The binder covered a largely hydrophobic surface on a bacterial CheW-like domain-containing protein. Part of this surface came from strands and part from a short helix and its flanking loops, with charged side chains around the edge.

Target sequence: MEFVLFIVGSIHFGIKLEDVIEIFDAPQMIGHRFLFRDNDLDVVYLSALFGIEDDFGQPQGDSISGRIATTEKKNIIVSRINGVEKAVVVDNVSEIKRIEPSQIKKLPELIQSLVRAKCFWGAVKEGDRLRLLVDMNGLE

Starting binder, 82 residues: DDIIEEIQKPLIKIMGKKAEIKVYFSFYLHKEVVKYGISQKKSFKILKENYDVIEEAYEKGELTISSLRERVKNIILEVVNQ

Folding the sequences together gives this model.
């Protein structure tokens, strides 16, 4: 099974390649809309959706998570989320990689029931590093 | 060695500190229900019956993350020994 591997806020993620429509280098300035094949798509900052730049117990509303006002290049993953095409901003798309089902540890439903997070369905260990597997349709 | 326990830290980082009790309770409960072979349906019932009491005790400072582990073990042992 092939996955698009990406990073947001130093956390490593993967999404099934079949859920990805296209991947772009993000322009240096990204607004709230992104033109894709003559359609303006809503832009979703995954860091903001996940709250990744929030420290535990410090939810500062002006923390710039997933913002494009950086010298570092970001990527856009165009994906269909609950029937709607959206432009998802991530910090970096690393590669596309085959991951065998035997390498995937599925997240138990008991745990999923309490986390935000039908979107997180599994994990893969990559050496000493953990990669979380995301279902874009569970982002709500 | 269990990859499931390694997921705790990223999940807490993503969900924020106020969700910490949710993450640890669900992981400790999962570990015990697997250990004793408790059905998924019964496991969800135990979760629903105990979560609010545990969250309240944690918010009052009457329960810590370290004491939570023992609290969950005792909950499950009581269920198993009936």
């Amino acid at each position: 099974m092939e996955f698009v591997l990406f990073i947001v806020g130093s956390i490593h993620f993967g999404i099934k390649l079949e859920d990805v429509i296209e991947i772009f280098d993000a322009p240096q300035m990204i607004g709230h809309r992104f033109l894709f094949r003559d359609n303006d798509l809503d832009v979703v900052y995954l860091s903001a959706l996940f709250g990744i730049e929030d420290d535990f117990g410090q939810p500062q509303g002006d923390s710039i998570s997933g913002r494009i006002a950086t010298t570092e290049k970001k990527n856009i993953i165009v994906s269909r989320i609950n029937g709607v095409e959206k432009a998802v901003v991530v910090d970096n798309v690393s590669e596309i990689k085959r991951i065998e089902p035997s390498q995937i540890k599925k997240l138990p439903e008991l745990i999923q029931s309490l986390v935000r997070a039908k979107c997180f369905w599994g994990a893969v260990k990559e050496g000493d590093r953990l990669r979380l597997l995301v279902d874009m349709n569970g982002l709500e | 060695d269990d990859i499931i326990e390694e997921i705790q830290k990223p999940l807490i980082k993503i969900m924020g500190k106020k969700a910490e009790i949710k993450v640890y309770f669900s992981f400790y409960l999962h570990k015990e229900v697997v250990k004793y072979g408790i059905s998924q349906k019964k496991s969800f019932k135990i979760l629903k019956e105990n979560y609010d009491v545990i969250e309240e005790a944690y918010e009052k400072g009457e329960l810590t993350i370290s004491s939570l582990r023992e609290r969950v073990k005792n909950i499950i042992l009581e269920v198993v020994n009936q």

Binder helix 1 lay across the target's I11, F13, F120, L130 and L132, with its N-terminal end near K105 and K125. Helices 2 and 3 met the target stretch from P108 to V115. All structures and binding effects described here were inferred by computation, not observed. Each trial was compared with the reference, the best design up to that point.

## Trial 1: M15L

The binder carrying M15L was predicted to match the reference in binding. In helix 1, M15 had only grazed the target's V115 and R116, whereas leucine rested against V115. This exchange of hydrophobic side chains brought no clear benefit, and the starting design remained the reference.

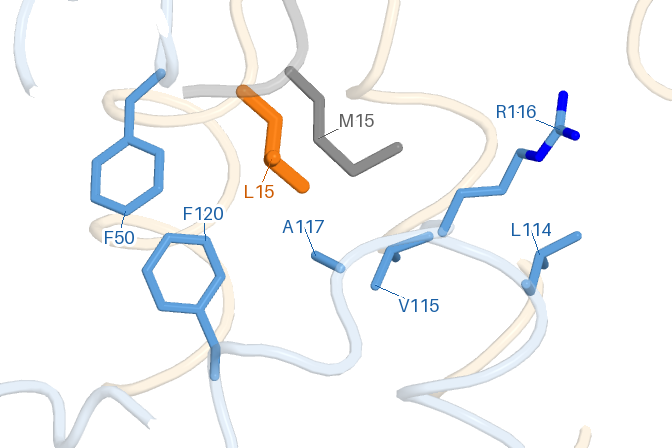
M15L near target V115 and R116, with the old side chain gray, the new one orange and target residues blue. These views use one predicted model apiece and draw its polar contacts as dashes; the discussion ignores those that don't recur across predictions.

## Trial 2: E6F/S26F

E6F/S26F weakened predicted affinity and was dropped. E6 in helix 1 had formed a salt bridge with the target's K125, and S26 in helix 2 had sat against its I111 and L114. The variant could not be placed reliably, so its contacts were unknown. Phenylalanine removed a charge at one site and may have crowded the other.

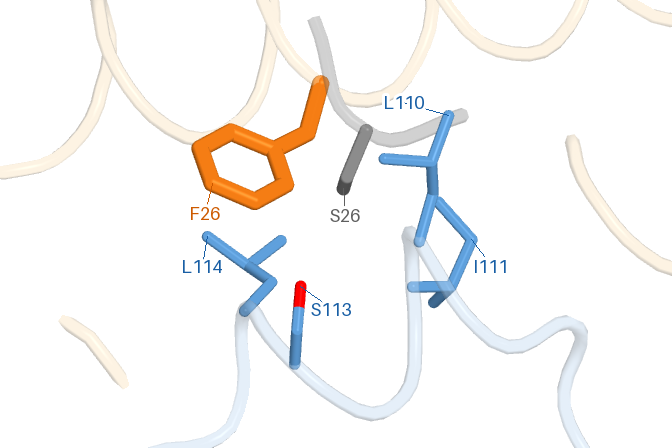
S26F beside target L110, I111 and L114.

## Trial 3: M15R/K17M

For M15R/K17M, the computed effect on binding was negative, and the pair was discarded. M15 had lightly brushed the target's V115 and R116, while K17 in helix 2 had no lasting target contact. No dependable pose emerged. A positive charge near the target's R116 might have been unfavorable, although the substitutions were not separated.

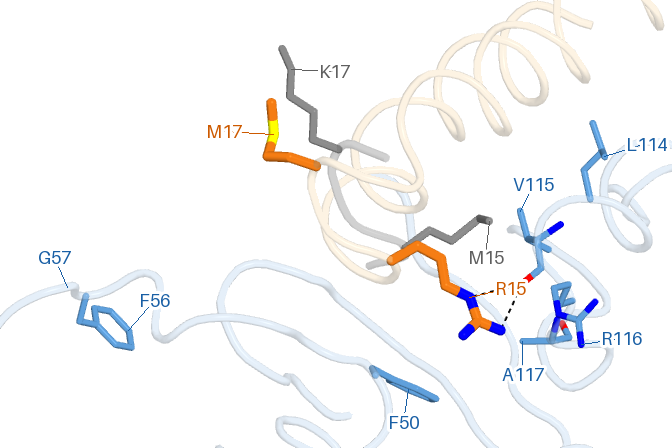
M15R/K17M with target L114, V115 and R116.

## Trial 4: D2E/L11V

With D2E/L11V in place, the target was predicted to be engaged less well, so the reference stood. Within helix 1, D2 had been at the fringe of the target's K105, and L11 had leaned on its F120. The new arrangement was uncertain. Valine, shorter and less suited to helices than leucine, may have struggled to reach that ring.

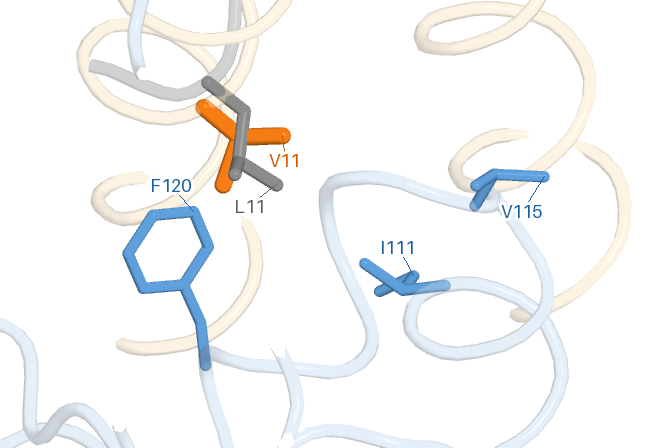
L11V with target I111, V115 and F120.

## Trial 5: I14W/F27S

The I14W/F27S binder underperformed the reference in modelled binding and was set aside. I14 in helix 1 had nestled among the target's I11, F13, F50 and F120, and F27 in helix 2 had covered its I111. The complex could not be modelled with confidence. Tryptophan may have overfilled the first site, while serine offered little hydrophobic surface to the second.

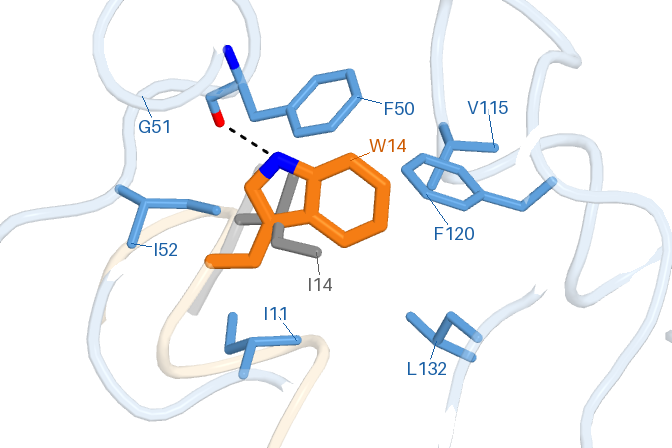
I14W among target I11, F50 and F120.

## Trial 6: S26A

S26A improved predicted affinity and became the reference. Serine had touched the target's I111 and L114, but alanine touched only L114, and binder S43 lost contact with the target's L110. Added contacts therefore did not explain the gain. Alanine plausibly helped by favoring the helix and removing a hydroxyl from nonpolar surroundings.

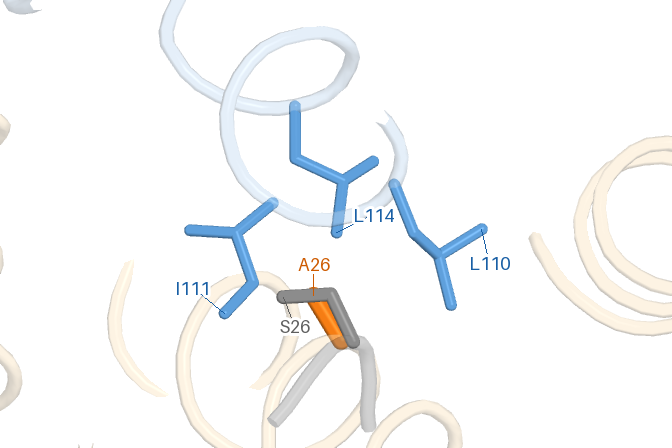
S26A facing target L110, I111 and L114.

## Trial 7: Y28K/V34K

The computed outcome of Y28K/V34K was flat for binding, and neither substitution was kept. Both helix 2 positions lacked persistent target contacts before and after, which probably explains why two added charges mattered so little.

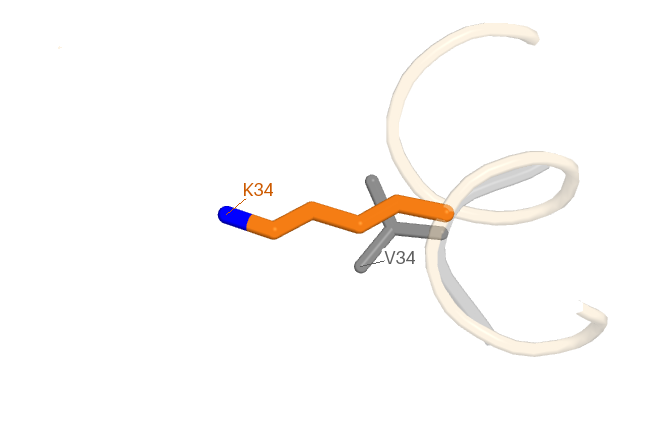
V34K, with no target residue near enough to draw.

## Trial 8: F27L/F44L

With F27L/F44L, predicted binding was about as good as that of the reference, which stayed unchanged. L27 preserved the contact with the target's I111. In helix 3, L44 still met the target's E109 and L110 but no longer reached S113. Binder S43 regained the target's L110, while I4, I7 and L11 lost K105, A123 and F120, respectively. Neither aromatic ring appeared essential.

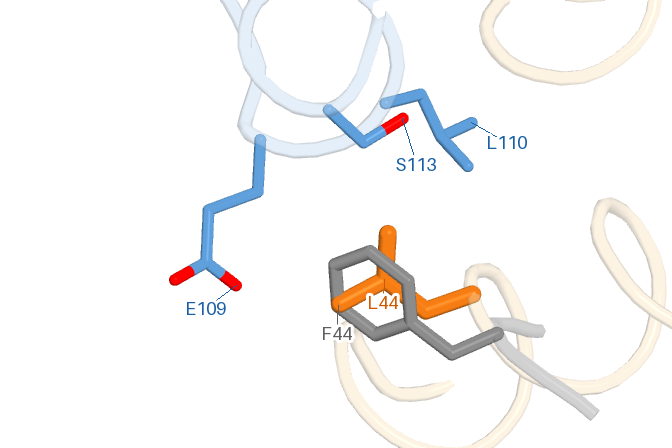
F44L against target E109, L110 and S113.

## Trial 9: D1Y

The binder carrying D1Y fell behind the reference in predicted binding and was rejected. In the loop preceding helix 1, D1 had made a salt bridge with the target's K105. Tyrosine instead lay against the target's K125. This nonpolar contact apparently failed to compensate for the lost charge pair.

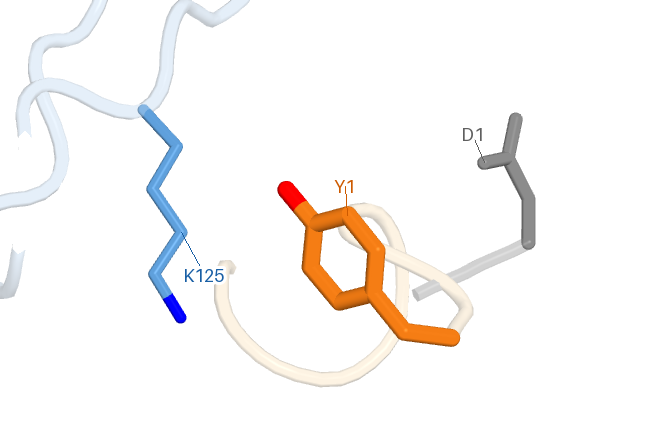
D1Y near target K125, with the old binder superposed on the new pose.

## Trial 10: I4D/P10T

I4D/P10T raised predicted affinity, and both substitutions entered the reference. I4 had rested on the target's K105 and P108, whereas aspartate formed a salt bridge with K105. P10 had skimmed the target's I11, L130 and L132, whereas threonine settled against the two leucines. Binder E6 also picked up the target's L130. Charge pairing, closer packing and the removal of a proline from helix 1 could each have contributed.

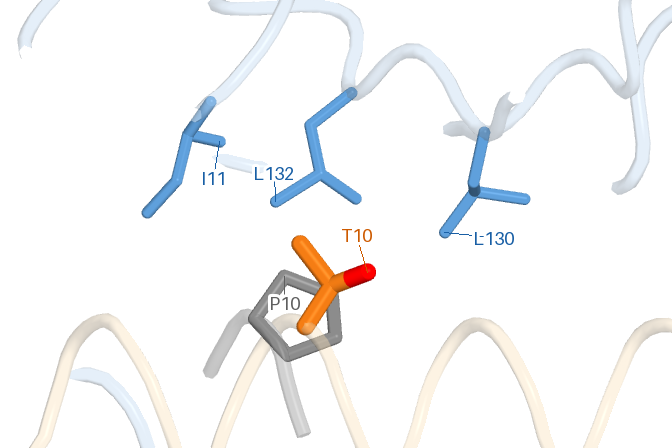
P10T beside target I11, L130 and L132.

## Trial 11: E6F/F44I

Against the reference, E6F/F44I was computed to be positive for binding and was adopted. E6 had by then contacted only the target's L130, while phenylalanine spanned K125, D128 and L130. I44 retained the contacts of F44 with the target's E109, L110 and S113. Elsewhere, binder M15 gained the target's V115, and Q40 gained hydrogen bonds to the backbone of its E109 and L110.

Isoleucine may have let helix 3 seat better, though neither substitution was tested alone. The acceptance of F6 here also cast suspicion on S26F in trial 2.

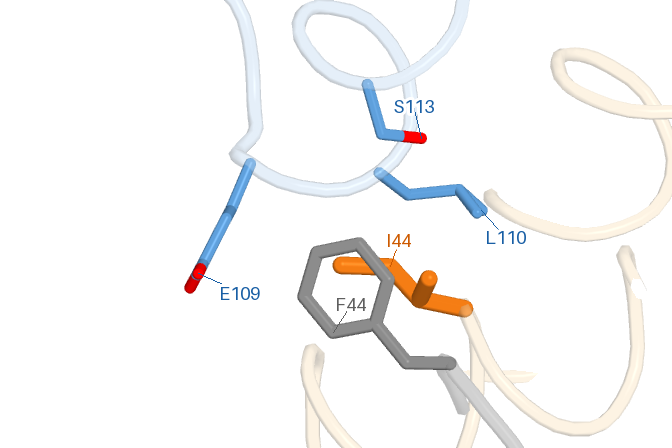
F44I with target E109, L110 and S113.

## Trial 12: S43A/L47Q

With S43A/L47Q in helix 3, the target was predicted to be engaged far less well, and the pair was abandoned. Position 43 touched the target's L110 as either residue. Q47 kept leucine's contact with L110 and added hydrogen bonds to its backbone and to the target's S113. However, binder M15 lost the target's V115, A26 lost L114, and Q40 lost its bond to the E109 backbone. The new hydrogen bonds may not have repaid the cost of putting an amide against a hydrophobic patch.

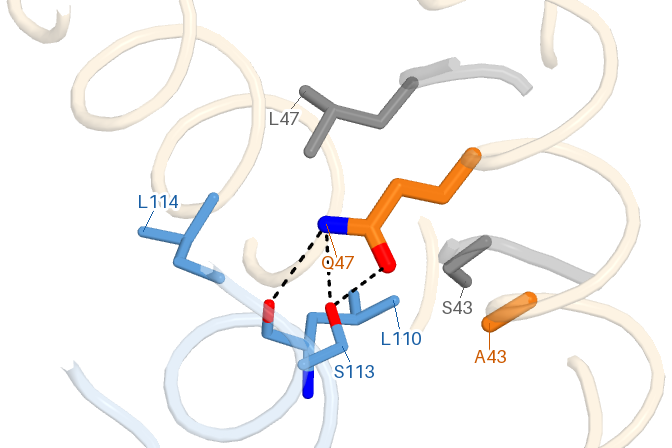
S43A/L47Q around target L110, S113 and L114.

## Trial 13: K22N/A26L

The K22N/A26L binder fell far short of the reference in modelled binding and was not retained. Position 22 in helix 2 remained marginal to the target's L114. L26 reached the target's L110 and I111 as well as L114, but binder M15 lost V115 and Q40 lost both bonds to the target backbone. The larger side chain probably acted as a wedge, gaining local contacts at the expense of distant ones.

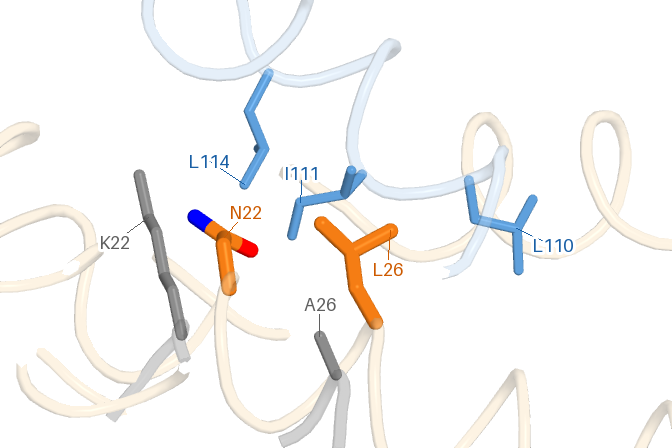
K22N/A26L beside target L110, I111 and L114.

## Trial 14: D4R/M15N

D4R/M15N sharply weakened predicted affinity, leaving the reference in place. Arginine gave up the salt bridge to the target's K105 and found no stable partner. Asparagine traded methionine's packing against the target's L114 and V115 for a hydrogen bond to the V115 backbone. Binder I7 also lost the target's L130, and both Q40 and I44 lost interactions with E109. Charge reversal and reduced hydrophobic coverage were both plausible causes.

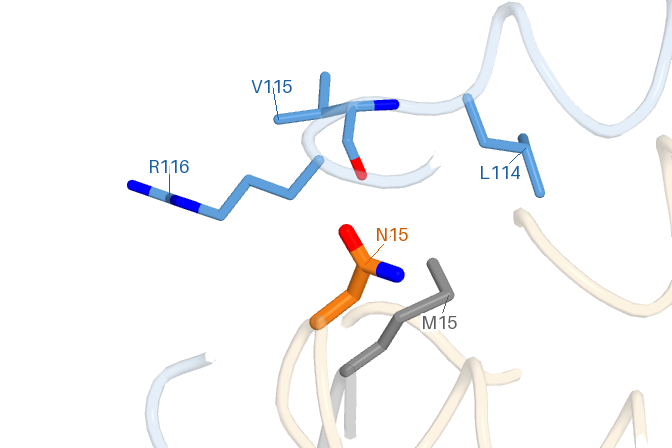
M15N near target L114, V115 and R116.

## Trial 15: A26K/F27Y

The computed effect of A26K/F27Y on binding was strongly negative, and both were discarded. A26 and F27 had contacted the target's L114 and I111, respectively, but the variant yielded no trustworthy pose. A long, charged lysine probably suited this tight nonpolar site poorly, and the tyrosine hydroxyl may have added to the cost.

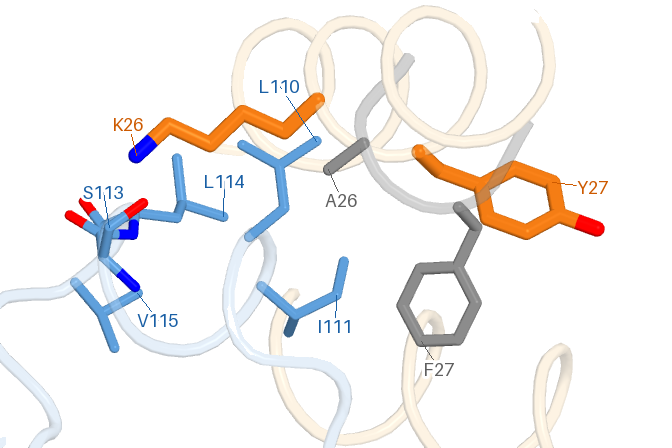
A26K/F27Y facing target L110, I111 and L114.

## Trial 16: F6E/S43A

With F6E/S43A, the target was predicted to be engaged better, and this design became the reference. Restoring glutamate gave up the contact with the target's D128, kept L130 and recovered the salt bridge to K125. A43, like serine, touched the target's L110, perhaps offering a better nonpolar match. Credit could not be divided, but the result suggested that F6 had been dispensable in trial 11 and that L47Q was the likelier liability in trial 12.

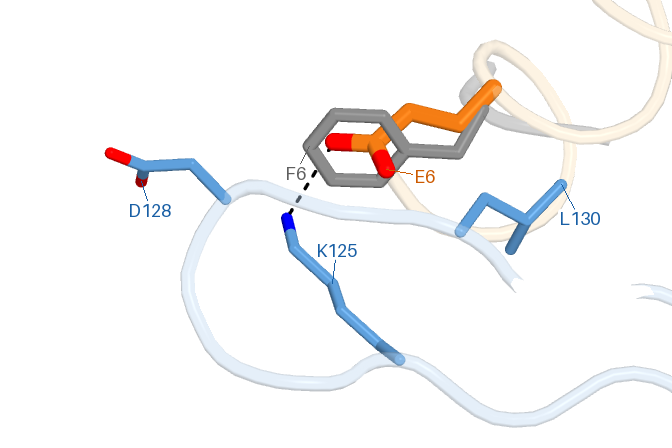
F6E among target K125, D128 and L130.

## Trial 17: M15L/Q40L

The binder carrying M15L/Q40L was predicted to bind far worse than the reference and was rejected. L15 kept a backbone hydrogen bond to the target's R116 but shifted its packing from L114 and V115 to R116 and A117. L40 touched the target's E109 and L110 but could not make glutamine's hydrogen bonds to their backbone. Binder F27 gained the target's P108, while A26 lost L114 and I44 lost E109. Since M15L had been neutral in trial 1, Q40L was the likelier cause, although the background had changed.

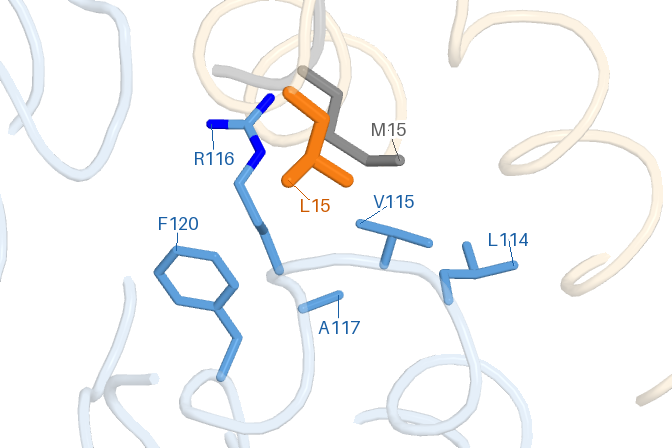
M15L with target L114, V115, R116 and A117.

## What the predictions favored

The best design came from trial 16 and differed from the start by I4D/P10T/S26A/S43A/F44I. It had a confidently modelled interface and was predicted to bind far better than the starting binder.

Final sequence: DDIDEEIQKTLIKIMGKKAEIKVYFAFYLHKEVVKYGISQKKAIKILKENYDVIEEAYEKGELTISSLRERVKNIILEVVNQ

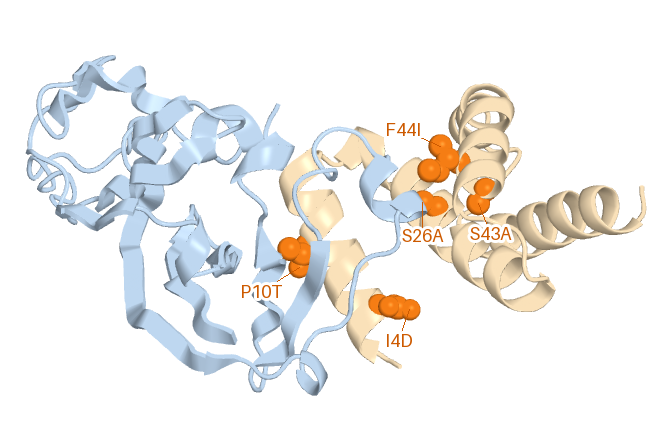
The final complex, with the target pale blue, the binder pale orange and side chains that differ from the start as orange spheres.

Along helix 1, the predictions favored acidic binder residues at positions 2, 4 and 6, paired with the target's K105 and K125. Hydrophobic I3, I7, L11, I14 and M15 carried the packing, with I14 in the target's aromatic cluster and T10 against its L130 and L132.

Against the target's short helix and adjoining loops, they favored small alanines at binder positions 26 and 43, hydrophobic side chains at 27, 29, 44 and 47, and glutamine at 40 to bond with the target backbone.

The features to avoid, mostly inferred from paired substitutions, were bulk at 14 or 26, a shorter side chain at 11, polar residues at 15 or 47, a purely nonpolar residue at 40, and loss of negative charge near the target's lysines.